Researcher: The target is DNA-directed RNA polymerase subunit beta from Rhizobium.

Target sequence: MAIDALPASAQQIGLLVVIDTASVKAHYKPNSHFEHPQPINHESQFMICTGSRGQVTGQCSSDLSFHANVGDSVSFAGTSVYSNSEDAVILCGITHASGDQVFNRFHANYAARDRAAFPDPNSGNGLPALHKRLTFSTYDAGVRCSGTAKLYVRFALYKLAEDGQTQKLYGYFQWDPQITVS

Starting minibinder sequence: MTTAEKIIEAIKQGDMKEAGELVYNAPVDELLSIADQLREYGKEHAPGLSKEQKAAFLGLALEAEILEYERRNQ

Structure prediction before any mutation:
């Protein structure tokens, strides 16, 4: 299911991942091996669910349960606790780890806003705005059935460098959240 | 109250179902303003917010931005 289209009766469920990147860096070393991300514990990730058809349990936690029908879509998006302004997070893979085959295969969806407005740092009040390209990404899948799955959620962590200007790759990480769909 | 203020209150009360519904159902023309207000509130009030509340503000701000993009490009 593409992020920009749904069947007539389908619901879009958002799964918003916020990563405490300071915690990740404190416990795990840098790495550069995309295909071999460092597995991490579940203590640095907060997931927020929107669009559930019923009660959600595990809001702002590392295990999540929500309600959806077959044919609904799920859209993962990620950011750091800094809103990507210092350390940044980019989700870069979601795959089935174990359990029920609750979801179809996840697909990356990339989009851009070519002239997003930003404050002008060389002005007295931010105006007139600078306009720059802003990009978005999500990982989308259809709900195949109810059940409980573990997914591998992979992300890249970019650390703000000492110059205070450059975000440089710190590493690739993944964890396996348990997701229950009723 | 504005939609953003209702979302903020819902988060503070732990009513994440209502917070999510308010974001999901918001008019497209309000979504970017909602996102900005959620981020600013979370930043301004950080000392008094739990880690979970801070994550909720950021996650729902991101969702609002994504929904705005999607709905304008359908």
């Amino acid at each position: 299911m593409a992020i920009d289209a749904l069947p007539a009766s389908a619901q879009q469920i958002g799964l918003l991942v916020v990563i405490d990147t300071a915690s990740v860096k404190a416990h795990y070393k840098p790495n550069s091996h995309f295909e071999h991300p460092q597995p991490i514990n579940h203590e640095s990730q907060f997931m927020i669910c929107t669009g559930s058809r019923g009660q959600v349990t595990g809001q702002c936690s590392s295990d999540l349960s929500f309600h959806a029908n077959v044919g609904d879509s799920v859209s993962f998006a990620g950011t750091s606790v800094y809103s990507n302004s210092e350390d940044a997070v980019i989700l870069c893979g979601i795959t089935h780890a174990s359990g029920d085959q609750v979801f179809n295969r996840f697909h990356a969806n990339y989009a851009a806003r070519d002239r997003a407005a930003f404050p002008d740092p060389n002005s007295g009040n931010g105006l007139p705005a600078l306009h720059k390209r802003l990009t978005f990404s999500t990982y989308d899948a259809g709900v195949r059935c109810s059940g409980t799955a573990k997914l591998y959620v992979r992300f890249a962590l970019y650390k703000l460098a000492e110059d205070g200007q450059t975000q440089k790759l710190y590493g690739y990480f993944q964890w396996d959240p348990q997701i229950t769909v009723s | 109250m504005t939609t953003a203020e209702k979302i903020i209150e819902a988060i503070k009360q732990g009513d994440m179902k209502e917070a999510g519904e308010l974001v999901y159902n918001a008019p497209v023309d309000e979504l970017l303003s909602i996102a900005d207000q959620l981020r600013e509130y979370g930043k301004e009030h950080a000392p008094g917010l739990s880690k979970e509340q801070k994550a909720a503000f950021l996650g729902l701000a991101l969702e609002a931005e994504i929904l705005e993009y999607e709905r304008r490009n359908q």

Modeller: All structures and changes in binding here are predictions, not measurements.

Researcher: Binder E68, in helix 4, forms a salt bridge with target R113. True or false: with E68->N, predicted binding falls below that of our reference, the starting design.

Modeller: True, far below. No reliable bound arrangement emerges. Asparagine is shorter and uncharged, so this version of the binder may depend on the charge pair.

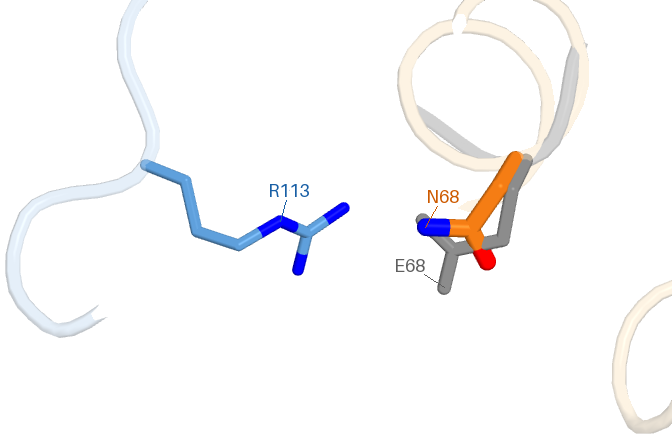
E68->N is overlaid on the reference pose near target R113, with the old side chain gray, the new one orange and the target blue. Only one of the repeated predictions is pictured each time, with dashes for its possible hydrogen bonds; the description keeps to bonds found in a majority of the models.

Researcher: Is the predicted effect of E68->A, at that same salt bridge, positive, negative or null?

Modeller: Strongly negative. Again the binder cannot be placed with confidence. A methyl group cannot pair with target R113, and the present interface seems unable to absorb the loss.

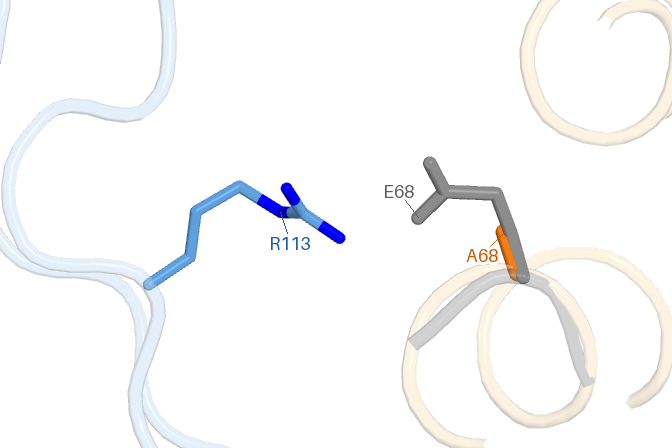
E68->A is overlaid on the reference pose near target R113.

Researcher: Binder L62, also in helix 4, rests against target L16, A77, G78 and T79. Would you expect L62->A to push affinity up or down?

Modeller: Sharply down, in the prediction. The pose is uncertain, but alanine probably leaves a gap where leucine covers the target's strands.

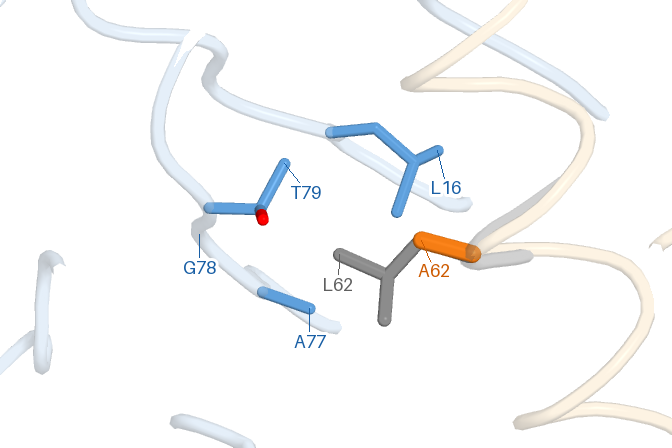
L62->A is overlaid on the reference pose beside target L16, A77, G78 and T79.

Researcher: Nearby, binder L60 touches target I48. True or false: L60->W weakens modelled binding.

Modeller: True, and greatly. No convincing complex forms. Tryptophan keeps the hydrophobic character, but its double ring may be too bulky here.

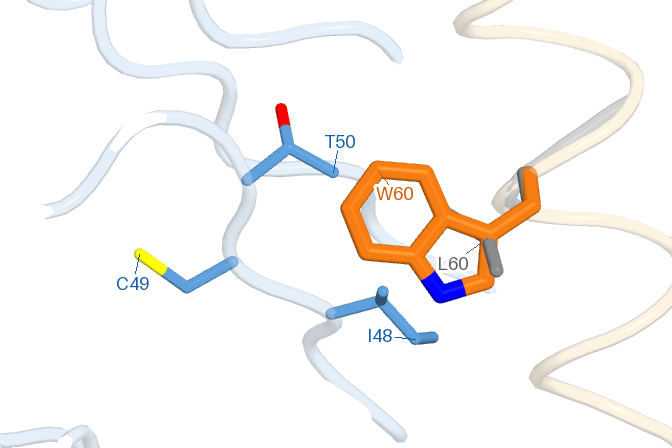
L60->W is overlaid on the reference pose near target I48, C49 and T50.

Researcher: Binder Y69, late in helix 4, lies against target A111 and F136. Is the effect of Y69->Q positive, negative or null?

Modeller: Negative, with a large predicted loss. The candidate has no dependable pose. A flexible polar amide is probably a poor substitute for a ring against those nonpolar side chains.

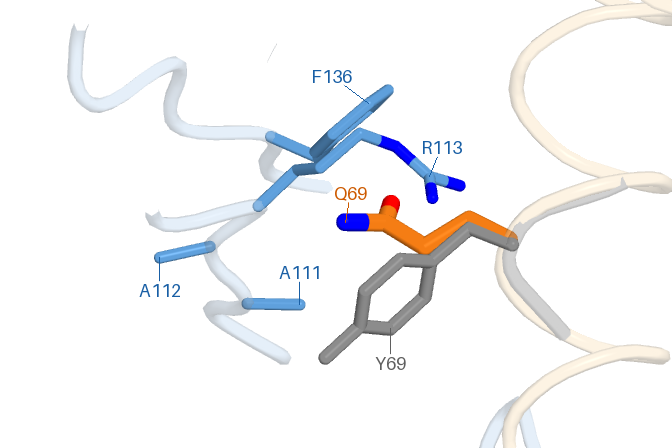
Y69->Q is overlaid on the reference pose beside target A111, A112, R113 and F136.

Researcher: A turn earlier, binder I66 contacts target T138. I'd welcome your opinion on which way I66->Q moves affinity.

Modeller: Predicted affinity goes far down. Its contacts cannot be assigned reliably, though the likely cost is burying a polar group where a hydrocarbon sits.

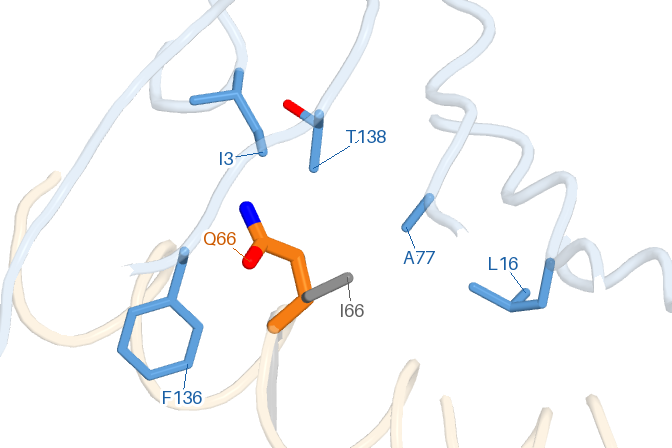
I66->Q is overlaid on the reference pose near target L16, A77, F136 and T138.

Researcher: True or false: I66->H, replacing the same contact with target T138, leaves the binder behind the reference.

Modeller: True, it is predicted to bind much less well. Placement is again uncertain. Histidine's rigid, polar ring may suit this spot no better than an amide.

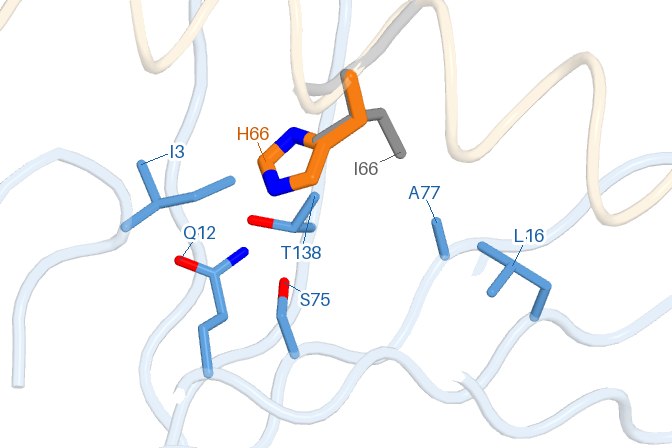
I66->H is overlaid on the reference pose near target L16, S75, A77 and T138.

Researcher: Binder E52, early in helix 4, leans on target F46 and C60. Is E52->L positive, negative or null for binding?

Modeller: Very negative, as modelled. There is no trustworthy pose. Leucine looks compatible with those nonpolar neighbours, so the contacts do not explain this result.

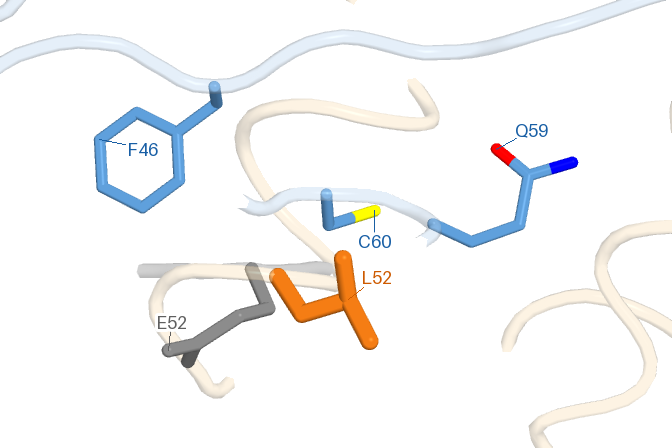
E52->L is overlaid on the reference pose beside target F46, Q59 and C60.

Researcher: At the other end of that helix, binder E70 hydrogen bonds to target Q12. Does E70->R push affinity up or down?

Modeller: Up, by prediction, and this candidate becomes the reference. R70 still bonds to target Q12, adds hydrogen bonds to S75 and T138, packs against T138 and forms a salt bridge with D140. Its reach and positive charge probably suit this polar patch, where glutamate would face a like charge.

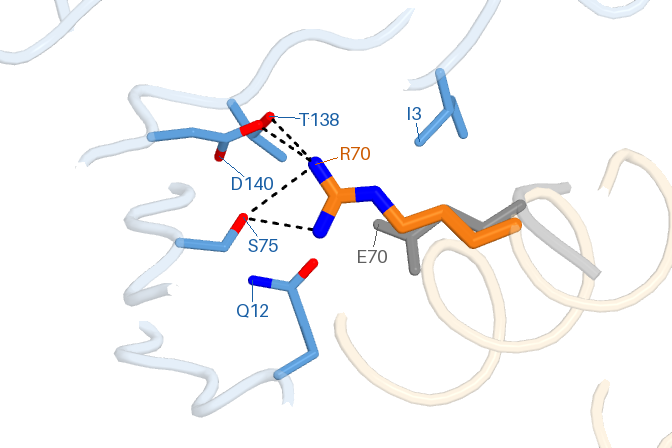
E70->R is shown with target Q12, S75, T138 and D140.

Researcher: Binder E63, midway along helix 4, touches target L16 and T50 and hydrogen bonds to T50. True or false: with E63->H, the binder no longer matches the new reference.

Modeller: True, computed binding is far weaker. Yet histidine keeps those interactions and adds target G14, while binder L60 gains contact with target T50. The contacts leave the loss unexplained; glutamate's charge or flexibility may matter.

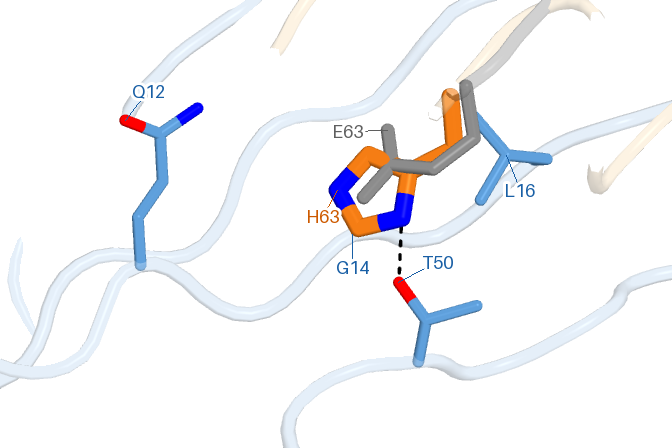
E63->H is shown with target Q12, G14, L16 and T50.

Researcher: Back at binder L62, over target L16, A77, G78 and T79, is the effect of L62->Y positive, negative or null?

Modeller: Heavily negative in the prediction. No clear binding mode remains. With both alanine and tyrosine faring badly, this site seems to need a nonpolar side chain of about leucine's size.

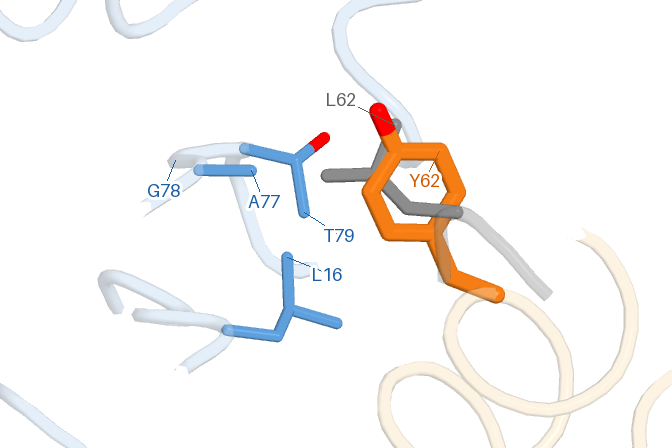
L62->Y is shown with target L16, A77, G78 and T79.

Researcher: Binder L58, in helix 4, contacts V81 in a target loop. What is your view of L58->A: affinity up or down?

Modeller: Predicted affinity goes far up, so A58 joins R70 in the reference. Alanine still touches target V81, and binder R39, in helix 3, now packs against target S83. The smaller side chain may let the binder settle more comfortably against this loop.

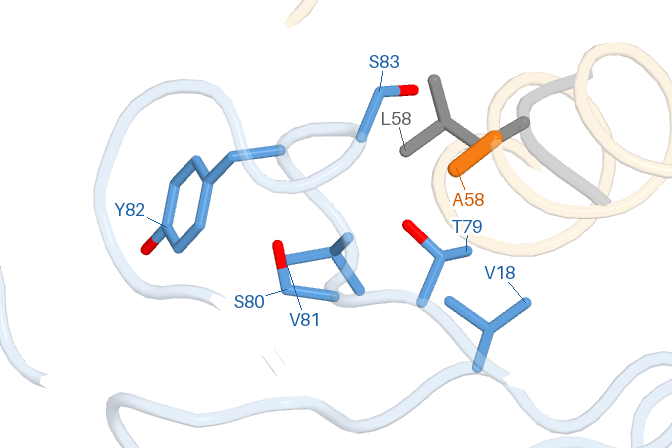
L58->A is shown with target V18, T79, S80, V81 and S83.

Researcher: Binder Y69 now contacts target M1, A111, R113 and F136. True or false: Y69->F reduces affinity.

Modeller: False, predicted binding is about the same, and the reference keeps tyrosine. Phenylalanine retains target A111 and F136, loses M1 and R113, and picks up A112. Taken with the glutamine candidate, this suggests the ring matters more than the hydroxyl.

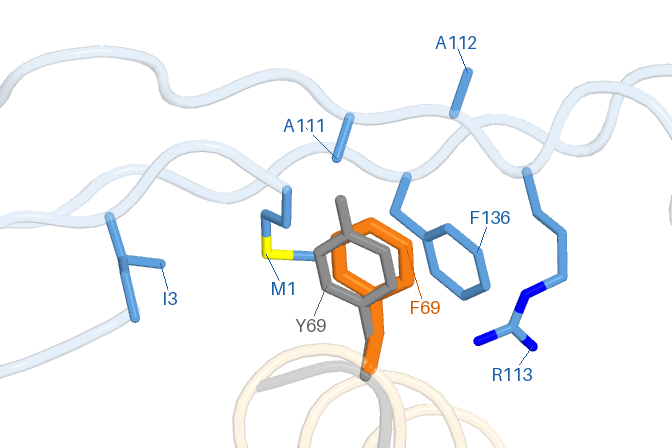
Y69->F is shown with target M1, A111, A112, R113 and F136.

Researcher: Binder A58 sits against target V81. Is A58->Y positive, negative or null for affinity?

Modeller: Negative, as computed, so alanine stays. Tyrosine touches target V81 and S83, and binder Y24 gains target Q11, but binder R39 loses its packing against S83. Bulk at position 58 plausibly interferes with the fit against the loop.

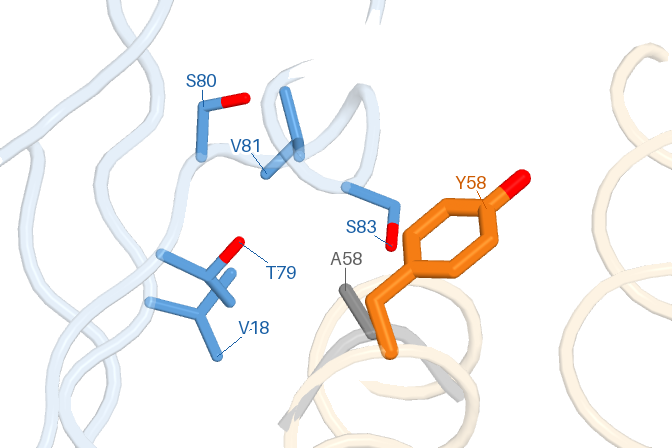
A58->Y is shown with target V18, T79, S80, V81 and S83.

Researcher: Binder E52 still meets target F46 and C60. Would you say E52->P moves affinity up or down?

Modeller: Neither direction, the prediction suggests, and E52 stays. Proline keeps the contact with target F46 but loses C60. It may be tolerated because proline often fits near the start of a helix.

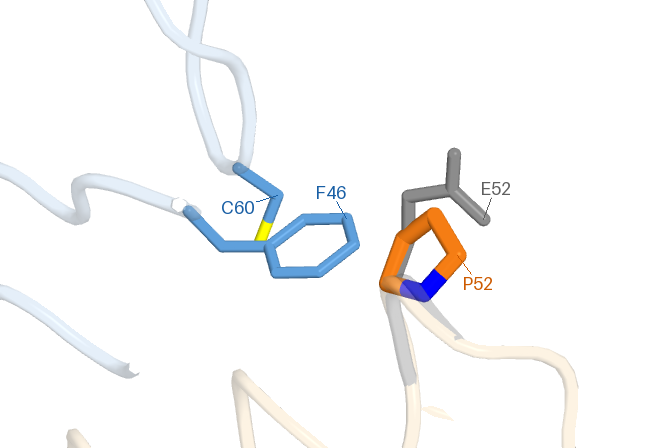
E52->P is shown with target F46 and C60.

Researcher: In helix 2, binder K17 rests against target Q55. True or false: K17->N binds less well than the reference.

Modeller: False, it is predicted to bind better and becomes the reference. N17 trades that contact for hydrogen bonds to target Q59 and the backbone of V56. The short amide, able to donate and accept hydrogen bonds, probably matches this loop better than a long lysine.

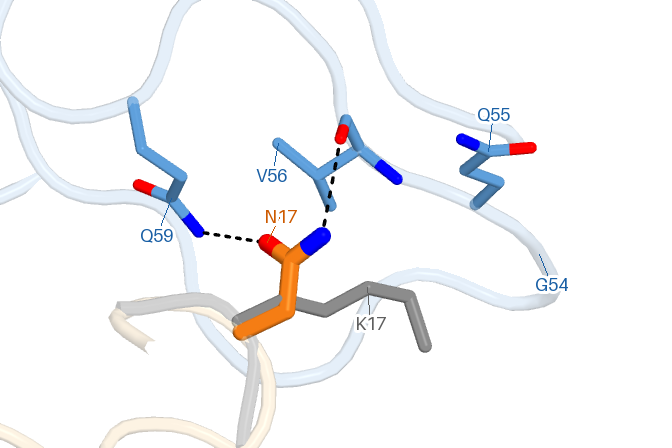
K17->N is shown with target G54, Q55, V56 and Q59.

Researcher: Binder I66 now lies against target F136 and T138. Is the effect of I66->M positive, negative or null?

Modeller: Essentially null in the prediction, so isoleucine remains. Methionine touches target A77 and T138, while binder R70 loses its hydrogen bond to T138. Nonpolar character may count for more than exact shape, although glutamine and histidine are judged against an earlier reference.

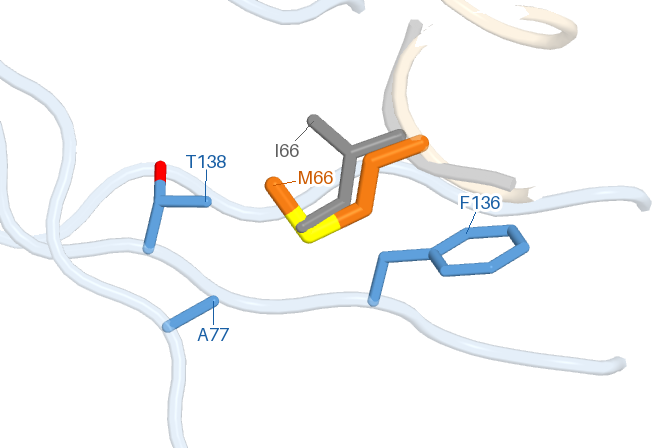
I66->M is shown with target A77, F136 and T138.

Researcher: Binder E68 retains its salt bridge with target R113. I'd welcome your opinion on whether E68->S pushes affinity up or down.

Modeller: Neither, it seems: predicted binding is about level, and E68 stays. Serine makes no lasting target contact, so the salt bridge appears dispensable here. Perhaps the interface with N17, A58 and R70 can absorb a loss that the starting one cannot. However, this candidate differs from the asparagine and alanine ones in both substitution and background, so the cause is not isolated.

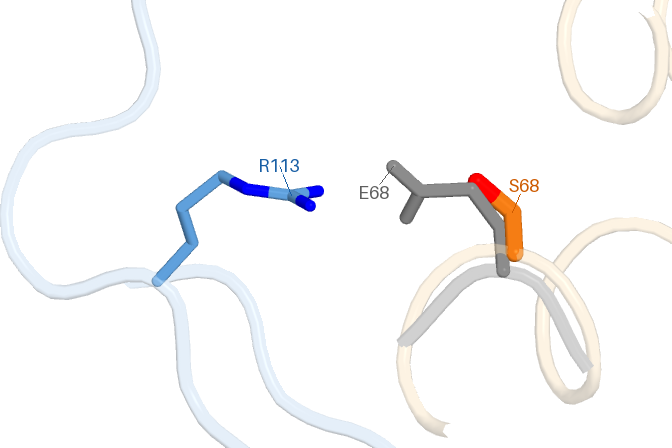
E68->S is shown with target R113.

Researcher: Which design comes out best overall?

Modeller: The one carrying the mutations E70->R, L58->A and K17->N. It is predicted to bind far better than the start, with a confidently modelled interface.

Final sequence: MTTAEKIIEAIKQGDMNEAGELVYNAPVDELLSIADQLREYGKEHAPGLSKEQKAAFAGLALEAEILEYRRRNQ

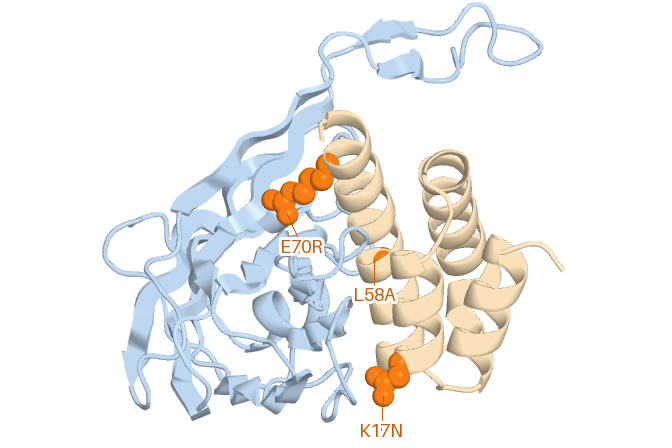
The whole final complex shows the target in pale blue and the binder in pale orange, with the side chains from K17->N, L58->A and E70->R as orange spheres.

Researcher: What does this target want from a binder?

Modeller: The predictions favor a helix that lays well-fitted nonpolar side chains across the target's strands. On binder helix 4, that means leucine at 60 against target I48, leucine at 62 over target L16 and A77 to T79, isoleucine or methionine at 66 by target T138, and an aromatic ring at 69 against target A111 and F136. Position 58 does best small, with alanine beside target V81.

Around that core, they favor matched polar groups: binder arginine at 70 for target Q12, S75, T138 and D140, asparagine at 17 for the target loop at V56 and Q59, and glutamate at 63 for target T50. Glutamate is also the cautious choice at binder 52 and 68, although proline and serine, respectively, are tolerated in the later references.

They disfavor tryptophan at binder 60, alanine or tyrosine at 62, bulk at 58, glutamine or histidine at 66, glutamine at 69, histidine at 63 and leucine at 52, as well as asparagine or alanine at 68 in the starting design. Extra contacts alone do not ensure better predicted binding; the size and chemistry of each side chain appear to matter more.